The antibody Fv described here covered a mostly helical surface of the bifunctional (p)ppGpp synthase/hydrolase RelA from Cardinium, where aliphatic and aromatic side chains lay among lysines, glutamines and other polar residues. The target sequence may represent a single domain of the protein.

Target sequence: MCYQYRDIRVVQVKLADRLHNMRTLSARKPADQQRIAKETLTFYIPWGKSHKAPPQWLAEMQRICEGIIVKQL

Starting Fv: VH: QVQLVQSGAEVKKPGSSVKVSCKTSGGTDDNYIINWVRQAPGQGPEWMGRVITTFGFTNYAQKFQGRITITADKSTSTAYMELSSLTSEDTAIYYCARLEIEIGRIALAYWGQGTLVTVSS VL: QSVLTQPPSASGTPGQRVTISCSGSSSNSRRSLVNWYQHLPGTAPKLLMSSNNRRPSGVPARFSGSKSGTSASLAISGLRSEDEADYYCASFVSIFTPNVFGGGTKLTVL

Folding the sequences together gives this model.
């Protein structure tokens, strides 16, 4: 019971911090954009999906990452 | 250099299951994405599903929902695809492929050698 | 159902330029990236062209790709006998959605 609330809260805090930093991702060097987008797609979004993170946060993360990867074509 | 090595050919009876392995070597990424694609004789490739090795997150093609299970074992760098309730229509070469995610390139860049699965009565 | 349509066959003589089309029928086709794979029977498919028009290292410069709207094209200039193979287009939208492959084009070099 107490353990479950701490896990959910930790996941949500970590994902919110990640999303906040991602909103300015386009200002970073291209290599950093690629690294952060790949990490977000392969780790943070799956982590959020597995731990009931708000779907709208995950959708925004995905949109930002895919915009970076597709836009630079 | 990333290399994918698959398990050997199999002959199966209708109604049984097959489990194909795909071992990855030569890569530096801890988290990667393995896709499974099959090709039946005289047909184009058919995407079956994928696993993101992080937490074993999967997506399956609707056609295979309920019959397919794709897993990953990070300790052995091996992904598995299991297909149940086999029919003769499942006779095909089964490929694993690793999705590369790079700016300007998202594609199945590395492929296994293929595993022939023959389903015959 | 999303479908990528390719001509079932194409042909040319050595030295000619051949194009292979790939067209989608859904709105996702306009937003997708198109990849091309070369498949020699008995071998694994090989990535030939990524992200519409990006040529991977080791692929000869005579291969080129393009995409306009829902249509993509692979062009092979200076056709050689070793180019005889099956060619597949595939669309990619997201790592969280299904991939779609075309039915393939068998290229014959006359």
């Amino acid at each position: 019971m107490c353990y479950q609330y701490r896990d959910i809260r930790v996941v949500q805090v970590k994902l919110a911090d990640r999303l906040h930093n991602m909103r300015t991702l386009s200002a970073r060097k291209p290599a950093d954009q690629q690294r952060i987008a790949k990490e977000t797609l392969t780790f943070y979004i799956p982590w959020g999906k597995s731990h009931k993170a708000p779907p709208q946060w995950l959708a925004e993360m995905q949109r930002i990452c895919e915009g970076i990867i597709v836009k630079q074509l | 250099q990333v290399q994918l090595v698959q398990s050997g050919a199999e002959v199966k009876k209708p109604g049984s299951s097959v489990k194909v392995s795909c071992k990855t070597s030569g890569g530096t990424d801890d988290n990667y994405i393995i896709n499974w694609v099959r090709q039946a004789p005289g047909q184009g490739p058919e995407w079956m599903g994928r696993v993101i090795t992080t937490f074993g997150f999967t997506n399956y093609a609707q056609k295979f929902q309920g019959r397919i299970t794709i897993t990953a074992d990070k300790s052995t760098s091996t992904a598995y695809m299991e297909l149940s309730s086999l029919t003769s229509e499942d006779t095909a070469i089964y490929y694993c492929a690793r999705l590369e995610i790079e700016i300007g390139r998202i594609a199945l860049a590395y492929w296994g050698q293929g595993t022939l699965v023959t389903v015959s009565s | 159902q999303s479908v990528l349509t390719q001509p079932p066959s194409a042909s040319g003589t050595p030295g000619q330029r051949v194009t292979i089309s790939c067209s989608g029928s859904s709105s996702n086709s306009r937003r997708s990236l198109v990849n091309w794979y070369q498949h020699l029977p008995g071998t694994a498919p090989k990535l030939l062209m990524s992200s519409n028009n990006r040529r991977p290292s080791g692929v000869p410069a005579r291969f080129s790709g393009s995409k306009s709207g829902t249509s993509a094209s692979l062009a092979i200039s200076g056709l050689r006998s070793e180019d005889e193979a099956d060619y597949y287009c595939a669309s990619f939208v997201s790592i969280f959605t299904p991939n779609v492959f075309g039915g393939g084009t068998k290229l014959t070099v006359l």

Every structure and binding outcome reported here was predicted by computation, and none was measured. Residues are numbered sequentially along each chain, without an antibody numbering scheme.

In the starting model, heavy-chain CDR-H1 reached target K38 and T42, and CDR-H2 covered target T42, F43, P46, W47 and K49. CDR-H3 spanned target Q34, I68, I69 and Q72. Light-chain CDR-L3 met target L41, I45, K49, Q62 and E66, while CDR-L1 lay against target V70 and L73. Each candidate carried one substitution and was compared with its parent, the best design at that point.

The first candidate, light-chain S94N in CDR-L3, ranked about level with the parent. Serine had hydrogen-bonded to target Q62 and E66, whereas the longer asparagine only grazed them. Those hydrogen bonds may have contributed little, as is common where water can supply the same partners. Serine was kept.

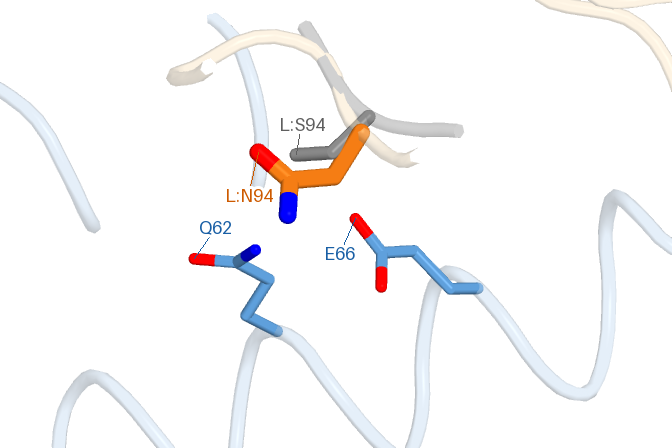
Light-chain S94N is shown beside target Q62 and E66, with the old side chain in gray, the new one in orange and target residues in blue. The close-ups each come from a single predicted structure, whose polar contacts are dashed; a bond that most other predictions lack is treated as absent in the text.

Heavy-chain F57D, in CDR-H2, was favored by the calculation. Phenylalanine had rested against target K49, and aspartate formed a salt bridge with it. Elsewhere, heavy-chain F55, I101 and I103 gained contacts with target S50, L41 and Q33, respectively, while light-chain F96 lost its contact with target K49. A ring can cover the hydrocarbon stem of a lysine, but a carboxylate complements its charged tip, which was the likely advantage here. This candidate became the parent.

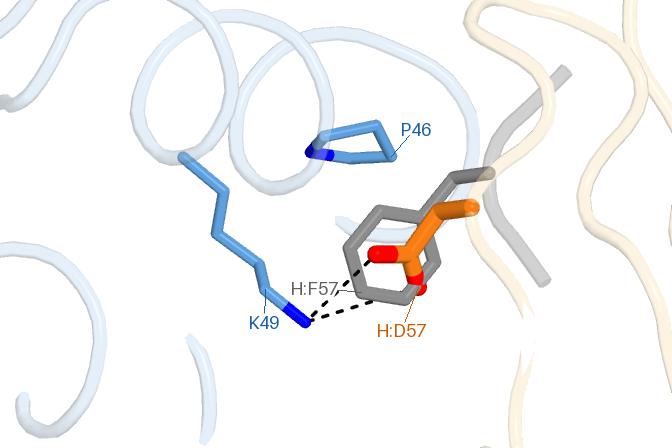
Heavy-chain F57D is shown with target P46 and K49.

With light-chain F96N in CDR-L3, computed binding was essentially unchanged. The ring had lain against target L41, I45 and Q62, and asparagine replaced that packing with a hydrogen bond to Q62. Heavy-chain N31 took over from heavy-chain T54 in hydrogen-bonding to the backbone of target T42, and heavy-chain I52 and F55 lost contact with target P46 and S50, respectively. Polar gains may have offset the lost packing. The substitution was not retained.

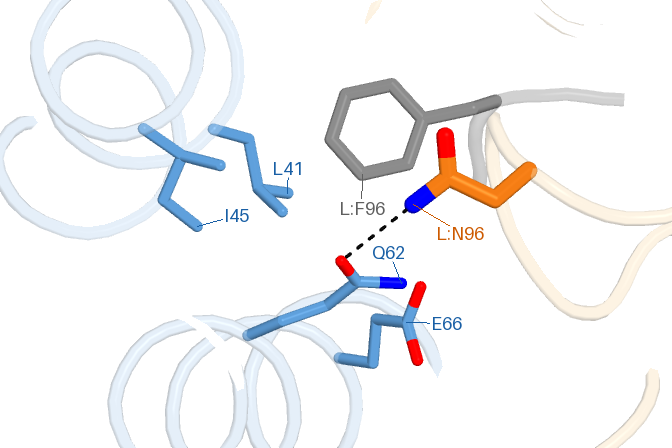
Light-chain F96N is shown among target L41, I45, Q62 and E66.

The calculation was indifferent to heavy-chain I106M in CDR-H3. Methionine preserved the contact of isoleucine with target I69 and also reached target V70. Heavy-chain I101 picked up target K38, while heavy-chain I103 left target Q33. The added reach brought no net benefit, possibly because a flexible side chain pays more to be held in place. The parent stood.

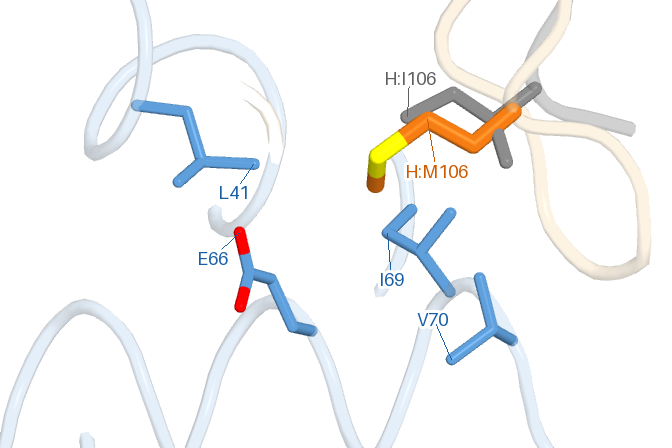
Heavy-chain I106M is shown with target L41, E66, I69 and V70.

Heavy-chain I52L, in CDR-H2, was expected neither to help nor to hurt. Both isomers covered target T42 and P46, suggesting that either aliphatic shape suited this patch. The model also lost the salt bridge between heavy-chain D57 and target K49, along with the contacts of heavy-chain I33 with target T42 and heavy-chain F55 with target S50. The contacts did not explain why these losses carried no penalty. Isoleucine remained in place.

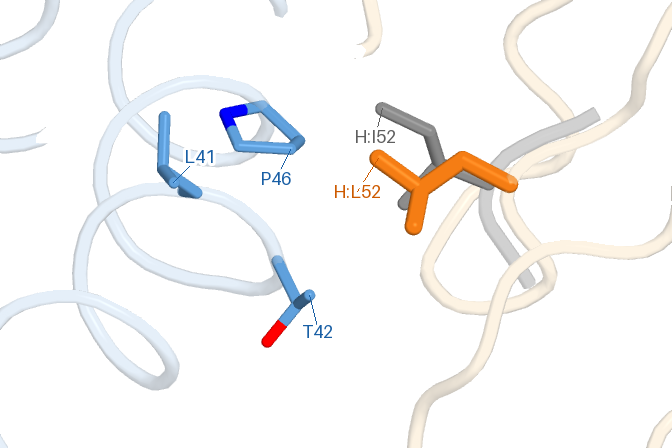
Heavy-chain I52L is shown near target L41, T42 and P46.

A candidate carrying heavy-chain N31L in CDR-H1 ranked worse than the parent. Asparagine had sat against target T42, but leucine made only glancing contact with target T42 and F43. Heavy-chain I101 exchanged target L41 and I69 for K38, and heavy-chain F55 lost target S50. The added hydrophobic group apparently found no snug place, and the altered CDR-H3 packing may have contributed to the decline. The candidate was discarded.

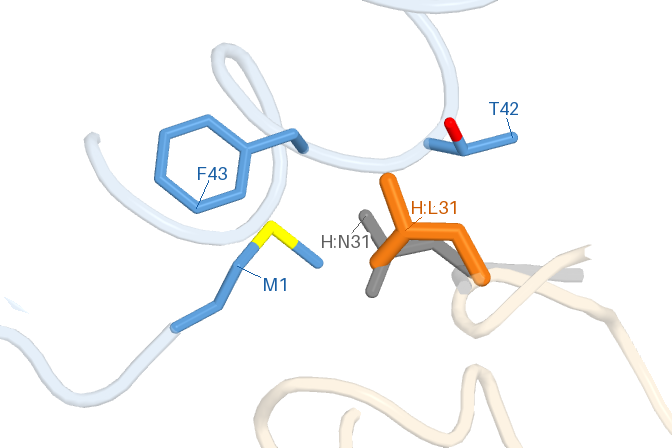
Heavy-chain N31L is shown with target M1, T42 and F43.

Light-chain I95L, in CDR-L3, left computed binding about where it had been. Leucine kept the contact with target L41 and the backbone hydrogen bond to target E66, though it no longer packed against E66. Light-chain S51 replaced light-chain R54 against target L73, and heavy-chain I101 lost target I69. A main-chain bond needs no particular side chain, and both isomers offer L41 a nonpolar partner, which may explain the tolerance. The parent was kept.

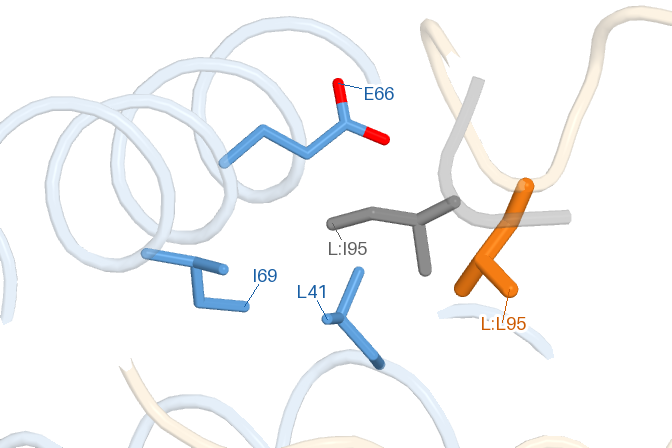
Light-chain I95L is shown beside target L41, E66 and I69.

Heavy-chain E102H, in CDR-H3, was neither favored nor disfavored. Histidine lay against target Q34 as glutamate had, so the negative charge seemed unnecessary beside this neutral amide. The contact of light-chain R54 with target L73 and the backbone hydrogen bond from light-chain I95 to target E66 disappeared without evident cost. Glutamate was retained.

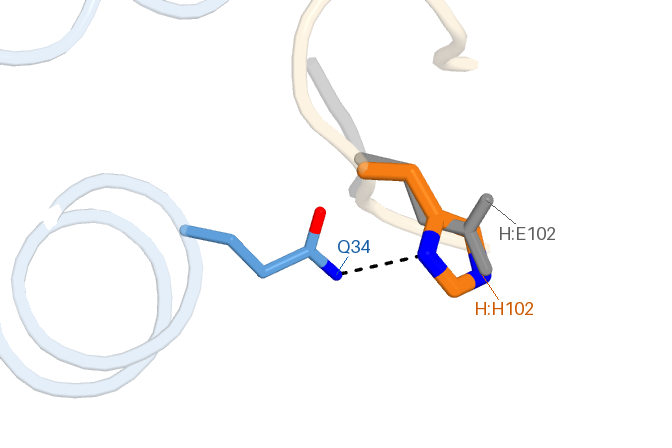
Heavy-chain E102H is shown next to target Q34.

The ranking was much the same after heavy-chain I33M in CDR-H1. Isoleucine had pressed against target T42, whereas methionine merely brushed target L41 and T42, and heavy-chain I101 lost its contact with target I69. Close packing at this CDR-H1 position thus appeared dispensable, at least with another nonpolar residue present. The substitution was not carried forward.

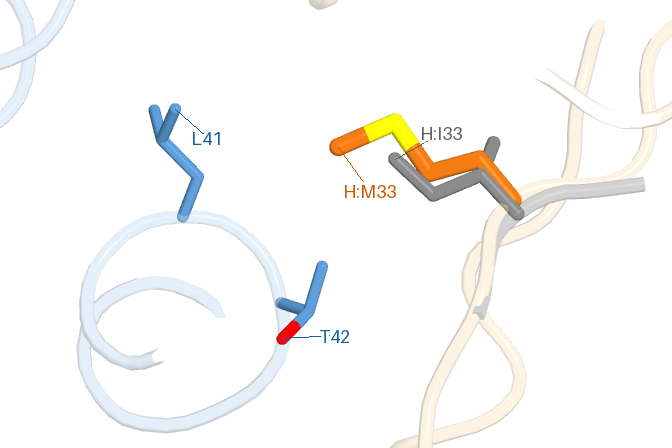
Heavy-chain I33M is shown with target L41 and T42.

With heavy-chain I106L in CDR-H3, computed binding went up. Leucine contacted target I69 just as isoleucine had, and the differences lay around it: heavy-chain I101 gained target K38, heavy-chain I103 gained target I69 while leaving Q33, and light-chain R54 lost target L73. Moving the branch point one carbon away from the backbone may have let the loop settle more closely around I69. Because methionine had brought no gain, shape seemed a better explanation than hydrophobicity alone. This candidate, carrying heavy-chain F57D and I106L, became the parent.

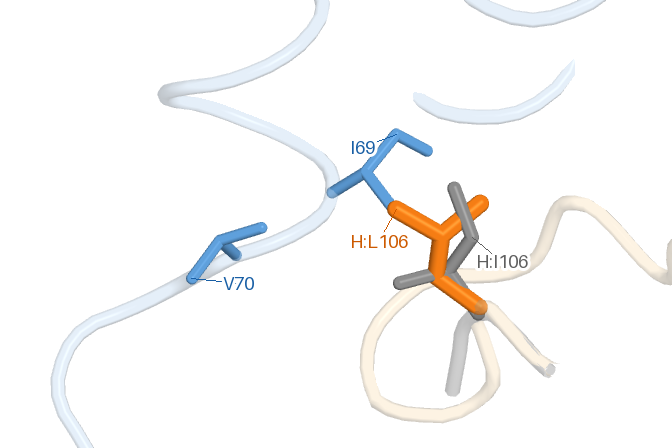
Heavy-chain I106L is shown beside target I69 and V70.

Heavy-chain D57S, in CDR-H2, was disfavored by the calculation. The salt bridge to target K49 was lost, and serine only skimmed target P46. Heavy-chain T54 and I103 also lost target P46 and I69, respectively. In exchange, heavy-chain F55 met target F43, light-chain S51 gained a backbone hydrogen bond with target Q72, and heavy-chain R50 no longer lay close to the like-charged target K49. These changes apparently could not make up for the missing charge pair, and aspartate was kept.

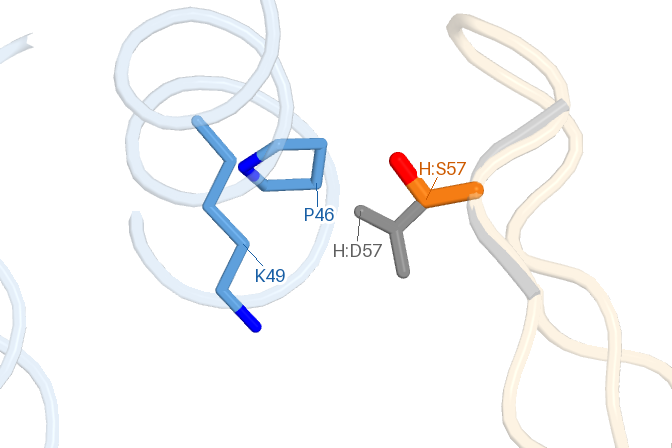
Heavy-chain D57S is shown with target P46 and K49.

The substitution heavy-chain I103R, in CDR-H3, was expected to hurt. Arginine preserved both the backbone hydrogen bond and the packing with target Q34, but gave up the contacts of isoleucine with target I68 and I69. Heavy-chain I33 and E102 lost target T42 and Q34, respectively, although heavy-chain F55 gained target F43. A long, charged side chain was probably a poor partner for the adjacent target isoleucines. The parent was unchanged.

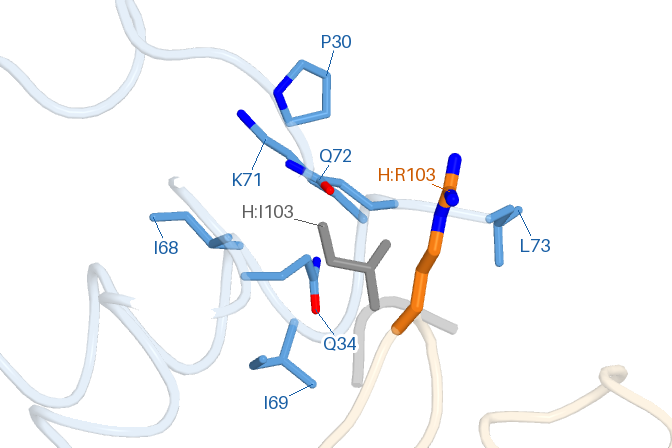
Heavy-chain I103R is shown among target P30, Q34, I68, I69, K71, Q72 and L73.

Heavy-chain I101K, also in CDR-H3, ranked far worse. Isoleucine had lain against target K38 and I69, whereas lysine touched target V70 in a model where the Fv adopted a different pose. A positive charge beside K38 and the nonpolar I69 may have been incompatible with the original arrangement. The candidate was rejected.

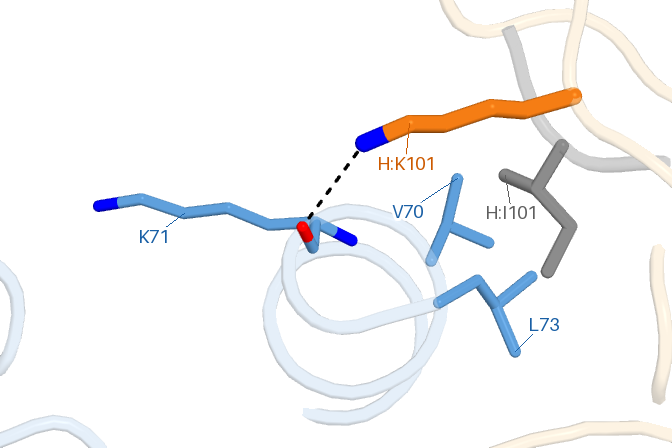
Heavy-chain I101K is shown with target V70, K71 and L73, with the parent overlaid on the candidate's pose.

For heavy-chain I101T, computed binding went down sharply. Threonine kept target K38 and touched target T42, but did not reach target I69. Heavy-chain I33 and I52 both lost T42, and heavy-chain E102 lost target Q34. New contacts from heavy-chain I103 to target A37, light-chain L33 to target L73 and light-chain S94 to target E66 did not compensate. Threonine is uncharged and branched like isoleucine, so the result pointed to a need for nonpolar bulk. Isoleucine stayed.

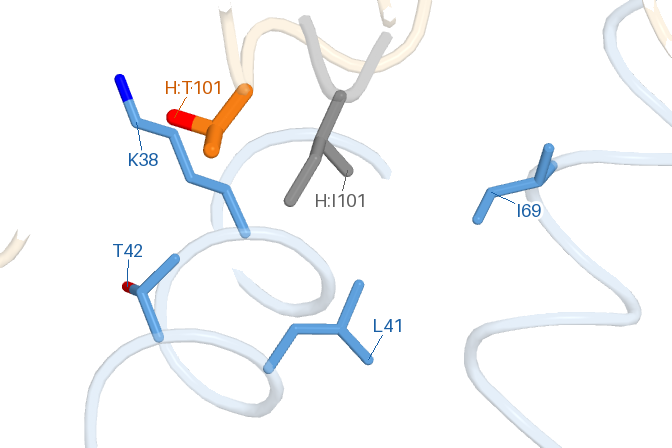
Heavy-chain I101T is shown among target K38, L41, T42 and I69.

The candidate with heavy-chain D57A in CDR-H2 ranked below the parent and was set aside. Alanine made no consistent target contact in place of the salt bridge to target K49, and heavy-chain L106 lost target I69. As with serine, heavy-chain F55 gained target F43 and the close approach of heavy-chain R50 to K49 was relieved. Aspartate had now outranked aromatic, small polar and small nonpolar residues, supporting the inference that its charge mattered.

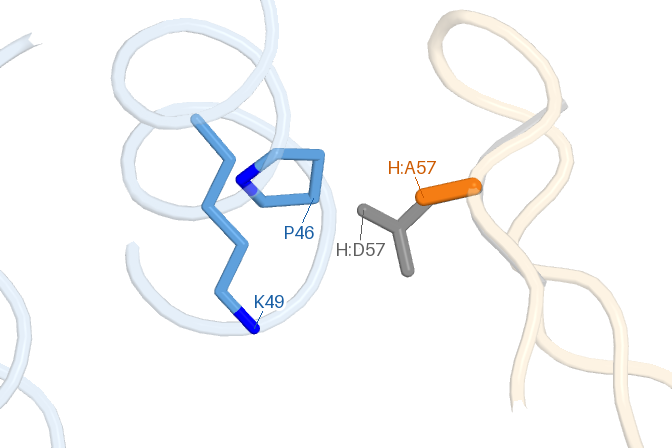
Heavy-chain D57A is shown near target P46 and K49.

Heavy-chain T54S, in CDR-H2, was expected to help. Serine retained the hydrogen bond to the backbone of target T42 and the contact with target F43, while giving up target P46. The neighboring heavy-chain F55 gained contact with F43. Removing the methyl group while keeping the hydroxyl may have eased the fit of the loop against the helix. However, the same aromatic contact had appeared in disfavored candidates and did not by itself ensure a gain. The substitution was carried into the new parent.

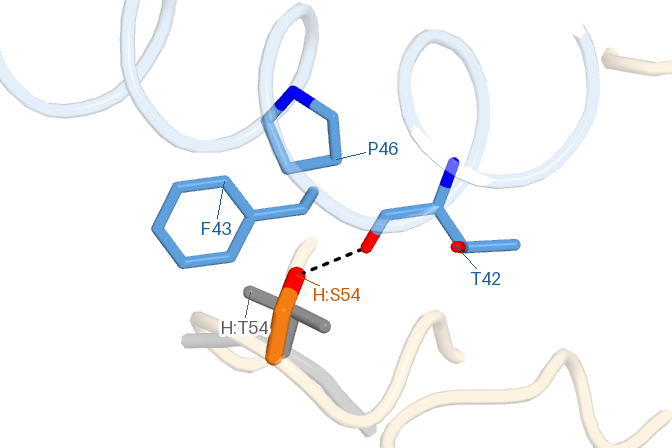
Heavy-chain T54S is shown beside target T42, F43 and P46.

Heavy-chain I101S, in CDR-H3, was strongly disfavored. In the parent, isoleucine bridged target K38, L41 and I69. With serine, the Fv could not be placed reliably on the target, so no new contacts could be assigned. The outcome agreed with those for lysine and threonine in suggesting that this position needed a sizeable hydrophobic side chain. The parent was retained.

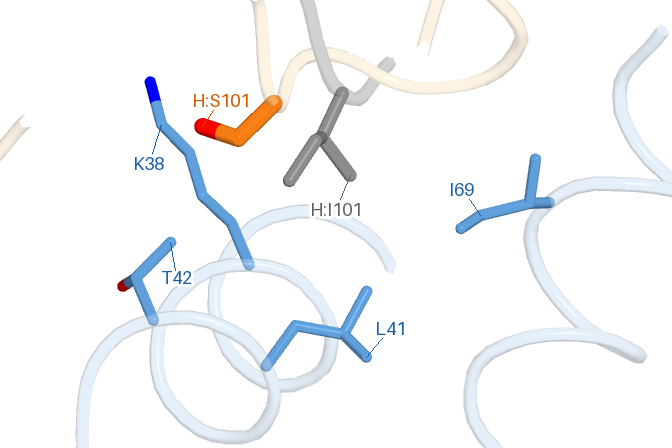
Heavy-chain I101S is shown with target K38, L41, T42 and I69.

Heavy-chain E102R, in CDR-H3, made no appreciable difference to computed binding. Arginine rested against target Q34, as glutamate and histidine had. Since even charge reversal was tolerated, this contact probably depended little on electrostatics. The substitution was not adopted.

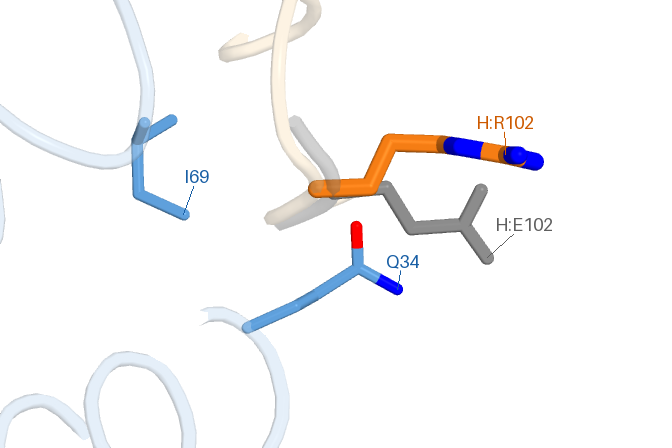
Heavy-chain E102R is shown near target Q34 and I69.

The best design combined heavy-chain T54S, F57D and I106L with the original light chain. It ranked far better than the starting Fv, and its interface was predicted with confidence.

Final Fv: VH: QVQLVQSGAEVKKPGSSVKVSCKTSGGTDDNYIINWVRQAPGQGPEWMGRVITSFGDTNYAQKFQGRITITADKSTSTAYMELSSLTSEDTAIYYCARLEIEIGRLALAYWGQGTLVTVSS VL: QSVLTQPPSASGTPGQRVTISCSGSSSNSRRSLVNWYQHLPGTAPKLLMSSNNRRPSGVPARFSGSKSGTSASLAISGLRSEDEADYYCASFVSIFTPNVFGGGTKLTVL

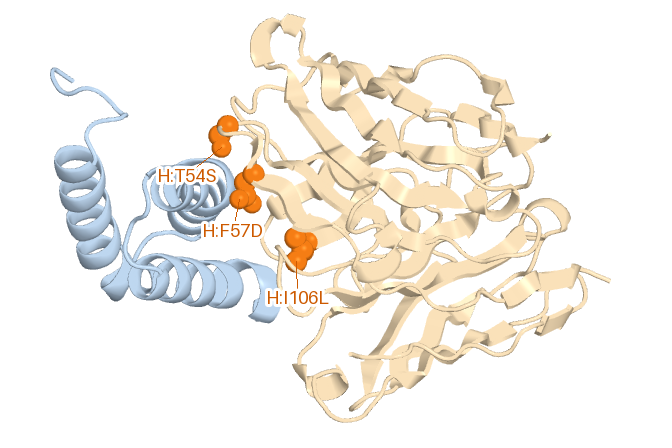
The whole final complex is shown with the target in pale blue, the Fv in pale orange and the side chains that differ from the start as orange spheres.

Taken together, the predictions favored a hydrophobic CDR-H3 fitted around target I69. Heavy-chain I101, lying against target K38, L41 and I69, was the most sensitive position tested, and lysine, threonine and serine each carried a large penalty. Heavy-chain position 103 did better with isoleucine than arginine beside target I68 and I69, and heavy-chain position 106 did better with leucine than with isoleucine or methionine. In CDR-H2, the calculation preferred aspartate at heavy-chain position 57, opposite target K49, and the small hydroxyl side chain of serine at heavy-chain position 54, against the backbone of target T42. The final model also placed the ring of heavy-chain F55 against target F43, P46 and W47 and paired heavy-chain D29 with target K38, although neither position was varied.

The substitutions tried at heavy-chain positions 33, 52 and 102 and light-chain positions 94, 95 and 96 were tolerated without benefit. The predictions argued against placing polar or charged residues at the hydrophobic CDR-H3 positions 101 and 103, removing the acidic partner of target K49, or replacing heavy-chain N31 with leucine. They favored well-fitted aliphatic side chains over the target's nonpolar patch, supported by a compact hydrogen-bonding residue and a complementary charge in CDR-H2.